The starting design was an 89-residue minibinder set against a transcriptional regulator from Actinomycetes, or possibly one domain of it.

Target sequence: MTTSGRPLKDILPNVIHSPIRLSILGVLNQVDQIYFSDLKGLIGVSDAELSRQLRVLEQDHIVAISKRRENRKSVTVVSLTEDGRSRFEDYLSELNTIVNGRL

Starting binder sequence: EEESEEERRRKVERKIRKILRFKRRFYKRLKKWLKRMFRRGSPFRKNSSEKELESNLKKFFALMFLFLALEVLEDPDEDLDFDDDDDDD

Backbone model:
């Protein structure tokens, strides 16, 4: 029975061949939120590149980006939206099916 | 413009090497980040131990890297969206 087979691009259209965006989502799925600076250091990309990647995900309503003030400084906090978390978990389920089918 | 089997093999090897390099660098950064976060008392992880978070992230990234490697093996011409350009050392 091939009830799986929903194309990954139909679940998360901008993610399927992006190690950077997949890494971002994987981290976000394990925390409630994270500072932009911590995410940047973890993924290992420039400020400009992380901002670009996050904007793609924000435009798809996958992530939420909030600016806050902490100790007279502006900090940026990133989190997964409820819809983004649901879609990412669907993506993981389908991904797991694909990988296990190829083993 | 004819592509030999050896040229396709070399394309696959280069892309697999990029994936493995990204994986190694990510795990190094993950270890450093976890130590810093739990030392400083980051605002989010009250209900997760450092070991739990590390284990969950490693499981996900192992799955992701395996998938990307399999995609490269099935279609070596598929472009991977890597940002970094450290293709030589």
């Amino acid at each position: 029975m091939t009830t799986s087979g929903r194309p990954l691009k139909d679940i998360l259209p901008n993610v399927i061949h992006s190690p950077i965006r997949l890494s971002i989502l994987g981290v976000l799925n394990q925390v409630d939120q994270i500072y932009f600076s911590d995410l940047k250091g973890l993924i290992g990309v420039s400020d400009a590149e992380l901002s670009r990647q996050l904007r793609v995900l924000e435009q798809d309503h996958i992530v939420a980006i909030s600016k806050r003030r902490e100790n007279r400084k502006s900090v940026t906090v990133v989190s997964l939206t409820e819809d983004g978390r649901s879609r990412f978990e669907d993506y993981l389920s389908e991904l797991n099916t694909i990988v296990n089918g190829r083993l | 413009e004819e592509e030999s089997e050896e040229e396709r093999r070399r394309k696959v090897e280069r892309k697999i090497r990029k994936i493995l390099r990204f994986k190694r660098r990510f795990y190094k950064r993950l270890k450093k980040w976890l130590k810093r976060m739990f030392r400083r008392g980051s605002p989010f992880r009250k209900n997760s131990s450092e070991k739990e978070l590390e284990s969950n992230l490693k499981k996900f990234f192992a799955l992701m890297f395996l998938f990307l490697a399999l995609e490269v093996l099935e279609d070596p011409d598929e472009d991977l969206d890597f940002d970094d350009d450290d293709d030589d050392d």

Structures and outcomes alike were computed, so every gain, loss or tie in binding was a prediction rather than a measurement.

Binder helix 1 gathered Phe26, Arg29, Leu30 and Trp33 around the target's Leu42. Helix 2 laid a hydrophobic stripe across the target's Val27, Leu22, Leu95 and Val99, ending with Glu71 and Glu74 paired to target Arg102. An acidic tail then ran past the target's His17 and Pro19.

## Candidate 1

Predicted binding by the R29E+L57S variant trailed that of the running best, still the starting design. On helix 1, Glu29 kept arginine's contact with target Leu42 but lost Gly44. On helix 2, Leu57 had covered target Val27 and Gln30, whereas the small, polar serine only grazed Gln30. Either loss could have mattered.

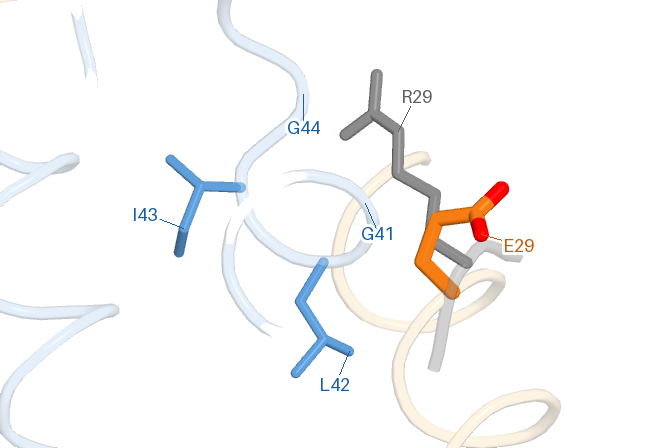
R29E near target Gly41 to Gly44, with the old side chain gray, the new one orange and target residues blue. In every panel, a dashed line is a polar contact in that particular model; the text goes by what most predictions agree on, which may be fewer bonds.

## Candidate 2

For the D79N+D81Y variant, binding probably persisted about unchanged. In the tail, Asn79 gave up a marginal contact with target His17. Tyr81 still leaned on His17, but without Asp81's backbone hydrogen bond to it or its contact with target Ser18. The tail seemed tolerant here, though the pair was not kept.

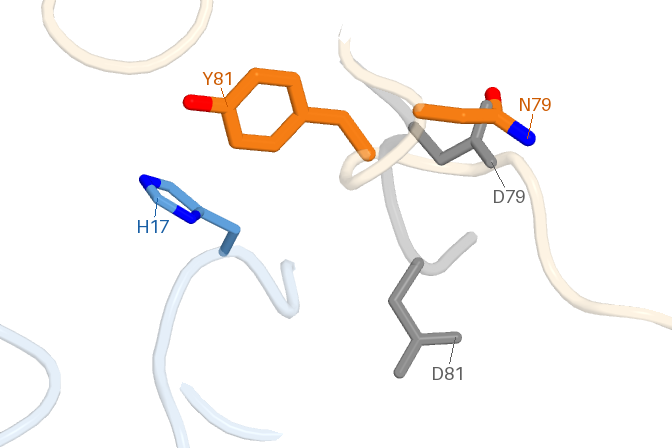
D81Y and D79N beside target His17, with the old binder laid onto the new pose.

## Candidate 3

With K46R+E71M+D85A in place, the modelled binder appeared to outbind the running best, and all three were carried forward. In the loop between the helices, Lys46 had made no steady contact. Arg46 hydrogen-bonded to the backbone of target Asn29 and lay against Gln30 and Val31, despite the like charge of target Arg85 nearby.

Met71 surrendered a helix 2 salt bridge to target Arg102, and the tail's previously unengaged position 85 now brushed target Ile20 and Val45. Elsewhere, binder Arg29 gained hydrogen bonds to the target's Gly41 and Leu42 backbone. Arg46 was a plausible contributor, but was not tested alone.

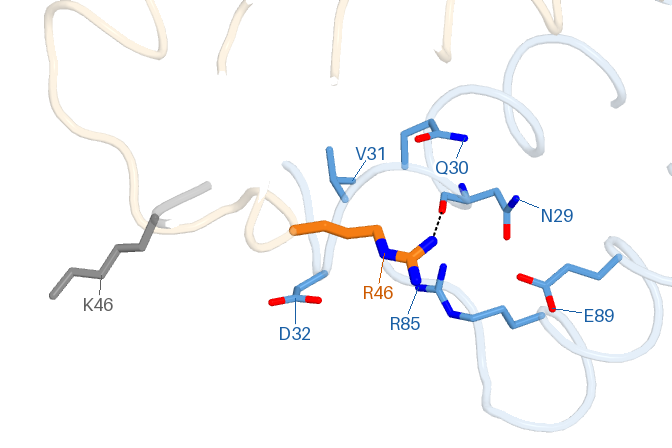
K46R among target Asn29 to Asp32, Arg85 and Glu89, with the old binder laid onto the new pose.

## Candidate 4

Basically, F22I+E74M pushed predicted binding downward. Phe22 on helix 1 had reached target Ser23, while the shorter isoleucine found no steady partner. On helix 2, neutral Met74 could not maintain the salt bridge to target Arg102. With Glu71 already gone, this may have left that arginine without a compensating charge.

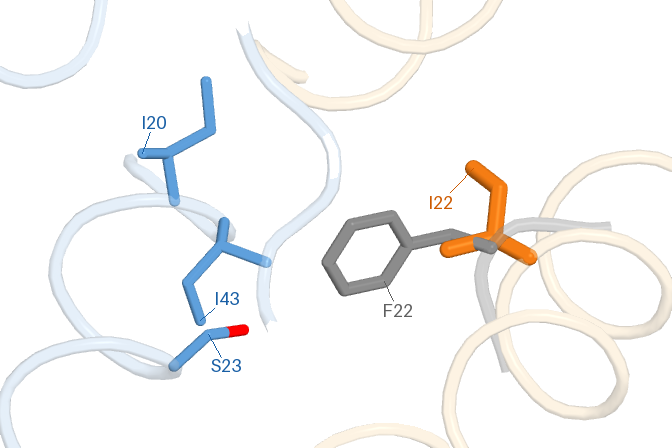
F22I near target Ile20, Ser23 and Ile43.

## Candidate 5

R36Q+L57E+L66M made computed binding weaker. Gln36 dropped helix 1's salt bridge from Arg36 to target Asp38. Glu57 still touched target Gln30 but left Val27, a nonpolar partner ill suited to a carboxylate. Further along helix 2, Met66 retained leucine's contact with target Val99 and added Leu103, which apparently did not offset the losses.

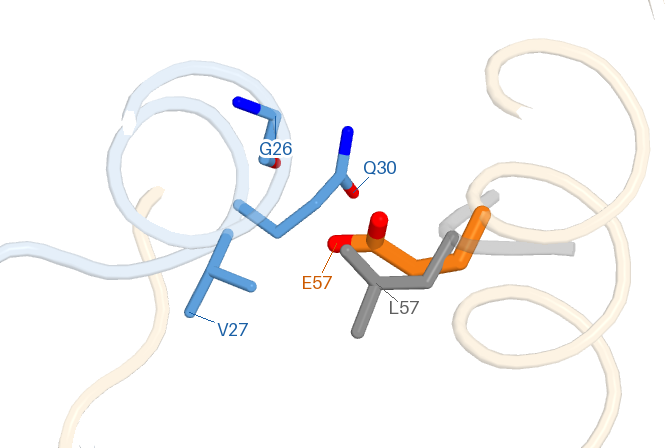
L57E beside target Gly26, Val27 and Gln30.

## Candidate 6

In the L57N+F82Y+A85K variant, the predicted hold on the target was weaker than in the running best. Asn57 traded leucine's packing against target Val27 and Gln30 for a hydrogen bond to Gln30. In the tail, Tyr82 left target Pro19 and only skimmed Ile20, while Lys85 lost alanine's faint contacts. Each replacement added polarity near a nonpolar patch, a possible shared cost.

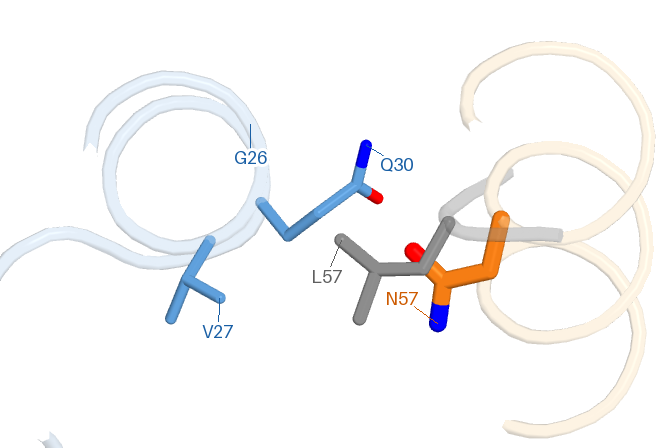
L57N beside target Gly26, Val27 and Gln30.

## Candidate 7

Modelled binding by the V12I+F44N variant surpassed that of the running best, and both replacements stayed. Position 12 on helix 1 had no steady target contact before or after. In the connecting loop, Phe44 had rested on target Gln33, Tyr35 and Val77, whereas Asn44 sat against Val31 and hydrogen-bonded to the Asp32 backbone.

Its neighbours engaged too, binder Arg45 bonding to target Asp32 and binder Asn47 to target Gln30, although binder Arg46 and Asn56 lost earlier hydrogen bonds. The small amide may have let the loop settle into a better polar network, but an indirect effect of Ile12 could not be excluded.

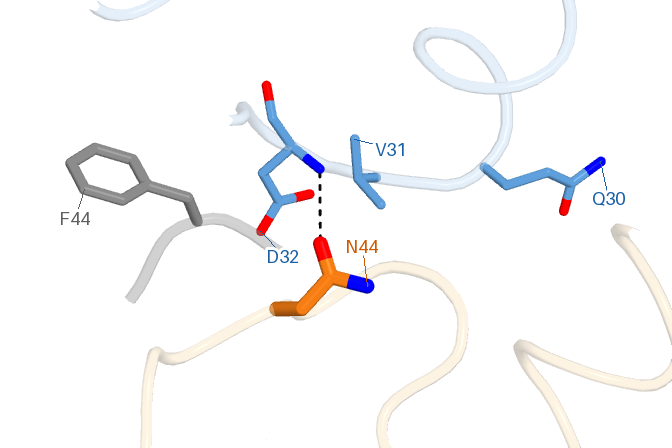
F44N near target Gln30, Val31 and Asp32, with the old binder laid onto the new pose.

## Candidate 8

For the M64Q+E74W variant, binding probably deteriorated sharply. Gln64 still touched target Leu22, as methionine had, but put an amide in the middle of helix 2's hydrophobic stripe, where shedding water would be costly. Trp74 lost the salt bridge to target Arg102 and found no other partner. The two penalties may have compounded.

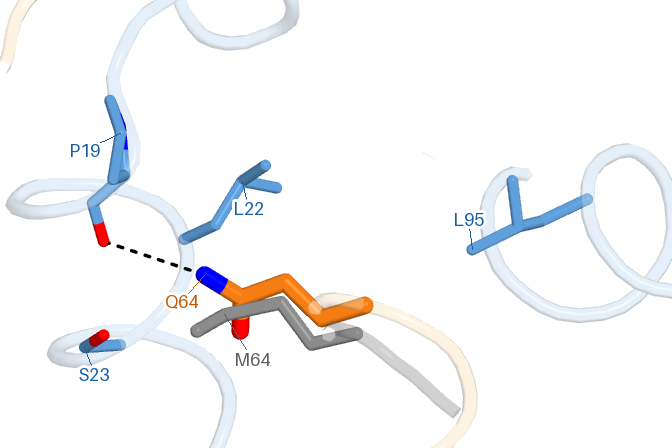
M64Q among target Pro19, Leu22, Ser23 and Leu95.

## Candidate 9

With R46K+E74N+E78D in place, the modelled binder appeared to underperform the running best. Loop residue Arg46 had by now formed a salt bridge to target Asp32 and touched Val31 and Arg85, none of which lysine maintained. Asn74 lost the salt bridge to target Arg102, and the tail's Asp78 lost glutamate's hydrogen bond to target His17. Even conservative replacements seemed to sacrifice useful reach or geometry.

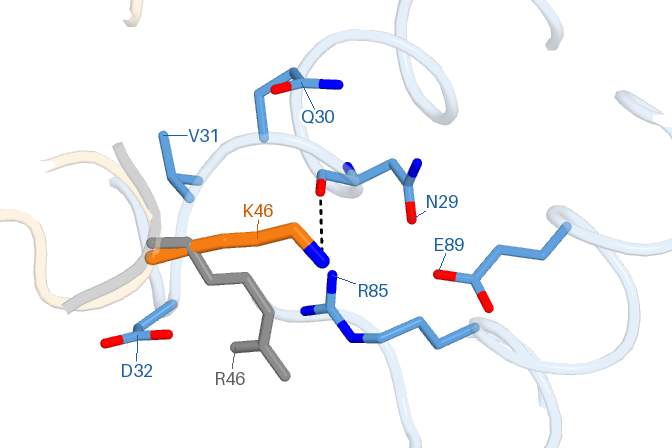
R46K among target Asn29 to Asp32, Arg85 and Glu89.

## Candidate 10

R29Q+L57N pushed predicted binding steeply downward. Arg29 had been hydrogen-bonding to the backbone of target Gly41, Leu42 and Ile43, a helix end whose exposed carbonyls suit a positive guanidinium group. Gln29 merely touched Leu42. Asn57 kept target Gln30 but lost Val27, and the connecting loop shed bonds to target Asp32, suggesting that the disturbance had spread.

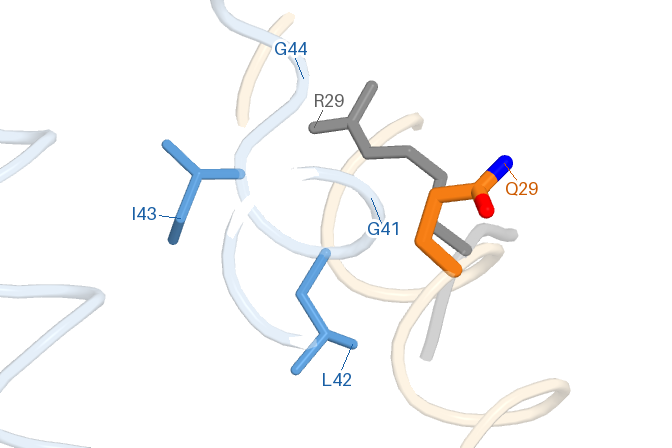
R29Q beside target Gly41 to Gly44.

## Candidate 11

F26Y+E74I weakened computed binding. Phe26 on helix 1 had spanned target Val27 and Leu42, but tyrosine kept only Leu42, and nearby binder Arg29 and Leu30 also lost contacts. The added hydroxyl may have shifted the helix. Ile74 meanwhile abandoned the salt bridge to target Arg102, so the cost could not be assigned to either position.

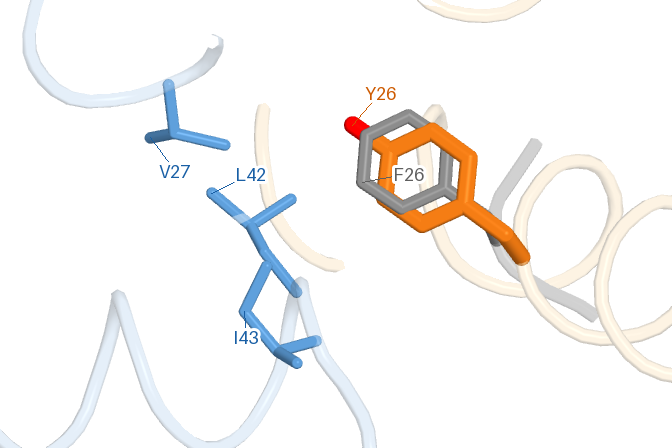
F26Y near target Val27, Leu42 and Ile43.

## Candidate 12

In the S42V+D83G variant, the predicted association was stronger than in the running best, and both replacements were retained. Neither serine nor valine at loop position 42 steadily touched the target. In the tail, Asp83 had been unengaged, and Gly83 only grazed target Ile20 and Glu49.

Elsewhere, binder Asp84 gained a hydrogen bond to target Ser46, and binder Phe22 met target Ile20. Glycine may have helped by freeing the backbone and removing a negative charge near target Glu49, though the replacements' own contacts explained little.

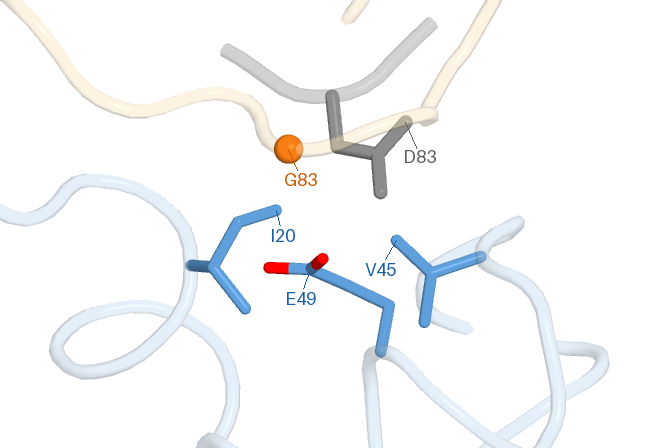
D83G near target Ile20, Val45 and Glu49.

## Candidate 13

Predicted binding by the L30R+L66D variant fell short of the running best. Leu30 on helix 1 had nestled against target Leu42, and Leu66 on helix 2 against target Val99 and Leu103. Both charged replacements kept only glancing contact with these partners, probably because a charge gains little against an aliphatic surface.

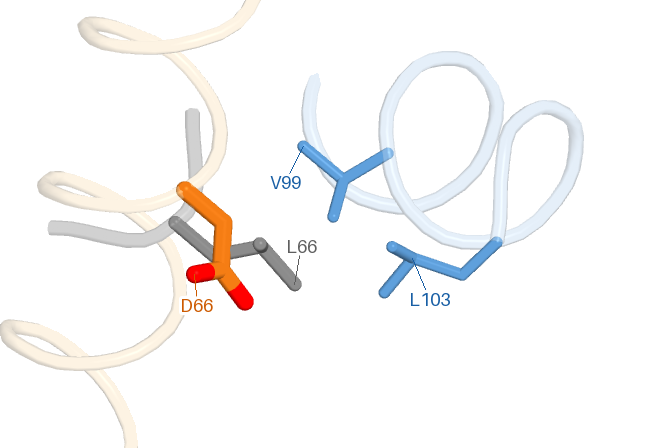
L66D beside target Val99 and Leu103.

## Candidate 14

For the L30R+R46Y variant, binding probably declined substantially. Arg30 again all but lost target Leu42. In the loop, Tyr46 gave up arginine's salt bridge to target Asp32 and its snug fit, only brushing target Asn29, Gln30 and Glu89. Since the preceding candidate shared L30R and suffered less, this loop replacement looked more damaging than L66D.

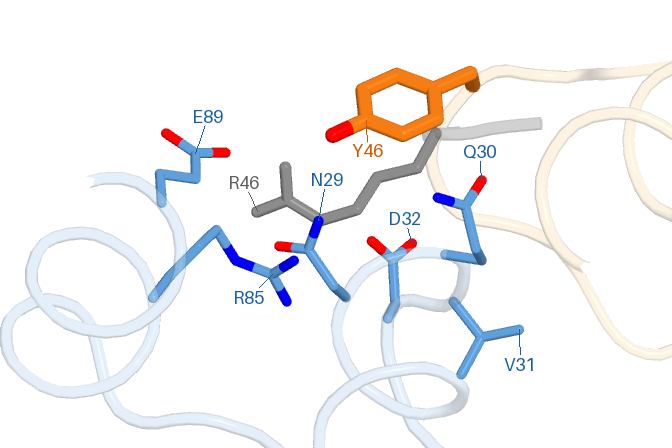
R46Y among target Asn29 to Asp32, Arg85 and Glu89.

## Candidate 15

With E54D+L80F in place, the modelled binder appeared to lag behind the running best. Position 54 on helix 2 stayed clear of the target, while the tail's Phe80 kept leucine's contact with target Pro19 and added His17. These contacts did not explain the decline. Binder Arg45 and Arg46 did lose their salt bridges to target Asp32, perhaps because aspartate, a poorer helix former, unsettled the adjoining loop.

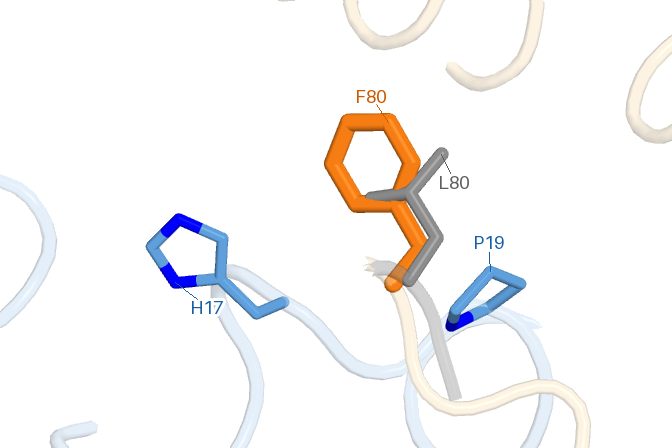
L80F beside target His17 and Pro19.

## Candidate 16

R29S+L68R drove predicted binding far downward. Ser29 on helix 1 still touched target Leu42 and bonded to the Gly41 backbone, but lost arginine's bonds to Leu42 and Ile43. On helix 2, Arg68 kept leucine's contact with target Pro19 and added a hydrogen bond to the Ser18 backbone. That bond may not have repaid placing a charge in the hydrophobic stripe.

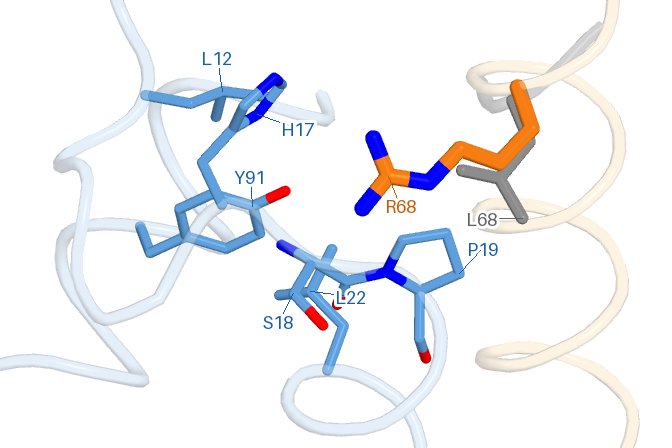
L68R among target Leu12, His17, Ser18, Pro19, Leu22 and Tyr91.

## Candidate 17

N47E+E78M left computed binding weaker. Loop residue Asn47 had hydrogen-bonded to both the backbone and side chain of target Gln30. Glu47, lacking a side-chain donor, made no steady contact, and neighbouring bonds to target Asp32 disappeared. In the tail, Met78 lost glutamate's hydrogen bond to target His17 and only grazed Lys9. Both sites seemed to depend on specific polar pairing.

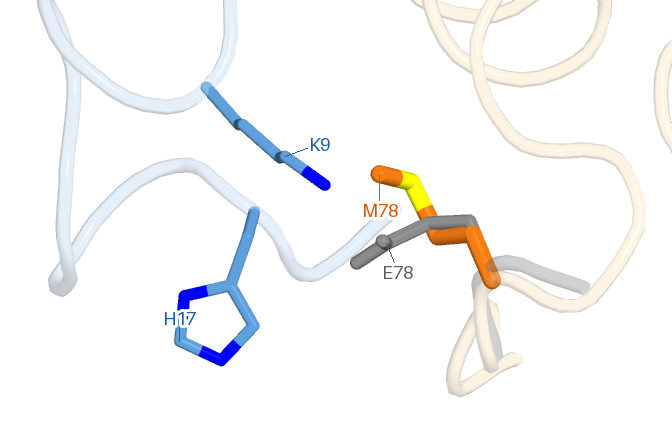
E78M near target Lys9 and His17.

## Candidate 18

In the R46K+F67V variant, the predicted grip was looser than in the running best. Lys46 bonded to the backbone of target Asn29 but lost arginine's salt bridge to Asp32, while remaining near the like-charged Arg85. On helix 2, Phe67 had filled a pocket lined by target Leu8, Leu12, Ile16, Leu95 and Val99. Valine reached only Leu95, presumably leaving much of it empty.

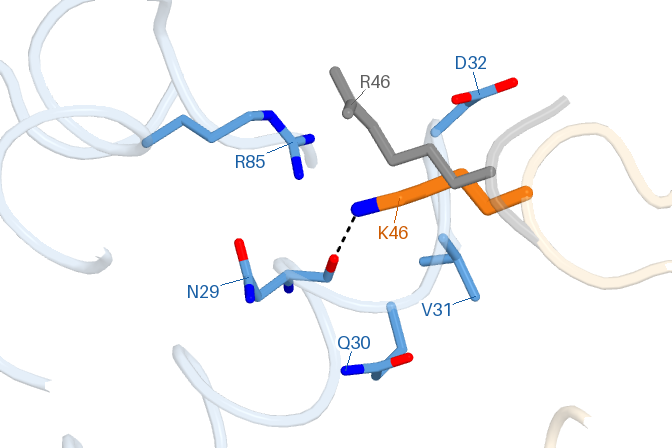
R46K among target Asn29 to Asp32 and Arg85.

## Candidate 19

Modelled binding by the L30R+L66R variant trailed that of the running best. Arg30 again scarcely met target Leu42, and binder Phe26 lost both target Val27 and Leu42. On helix 2, Arg66 kept target Val99 but lost Leu103. Neither charge at position 66 had worked well, although both came with L30R, which could itself have accounted for the declines.

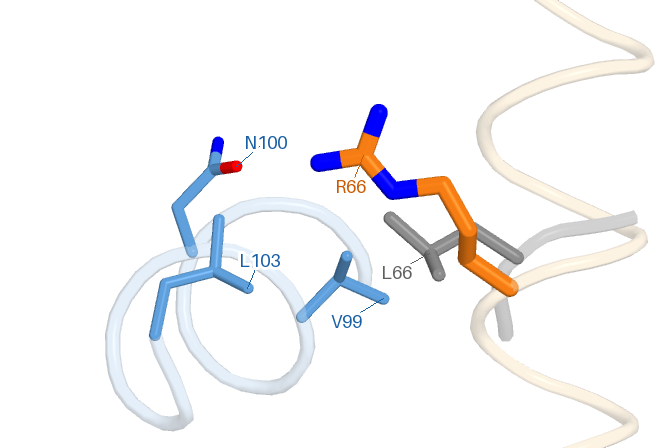
L66R beside target Val99, Asn100 and Leu103.

## The overall best

Candidate 12 was the best design, combining V12I, S42V, F44N, K46R, E71M, D83G and D85A. Its predicted binding was far better than the start's, and its interface was modelled with confidence. Met71, initially without a partner, now lay against target Leu8 and Ile16.

Final binder sequence: EEESEEERRRKIERKIRKILRFKRRFYKRLKKWLKRMFRRGVPNRRNSSEKELESNLKKFFALMFLFLALMVLEDPDEDLDFGDADDDD

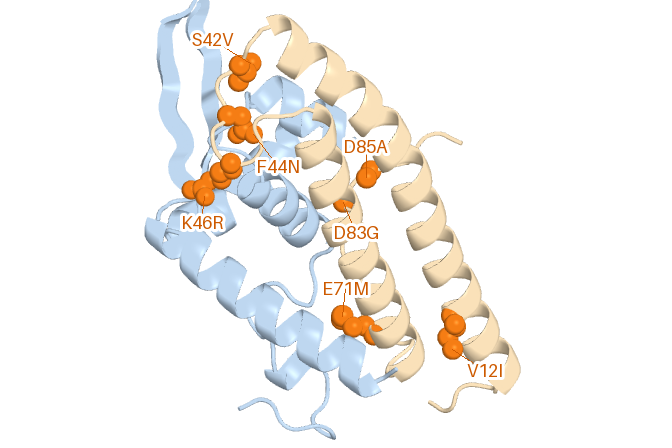
The whole final complex, with the target pale blue, the binder pale orange and side chains that differ from the start as orange spheres.

## What this target wants

Because replacements always came in groups, each positional preference remained an inference. The predictions favored a continuous hydrophobic face on binder helix 2: Leu57 against target Val27, Met64 against Leu22, Leu66 against Val99, Leu68 against Pro19, and a large aromatic at 67 in the pocket by Leu8 and Leu95. Binder Phe60, Phe61 and Leu63 completed that face but were never varied. On helix 1, the predictions favored Phe26 and Leu30 against target Leu42, with Arg29 capping the adjacent backbone.

Around this core, they favored a connecting loop with Asn44, Arg46 and Asn47 engaging target Gln30 to Asp32, Glu74 paired with target Arg102, and Glu78 bonded to target His17. Glu71 appeared dispensable, and the tail accepted small, neutral residues at 83 and 85. The predictions argued against polar or charged groups on the hydrophobic faces, a smaller side chain at 67, and giving up Arg29, Arg46 or Glu74, even for similar residues.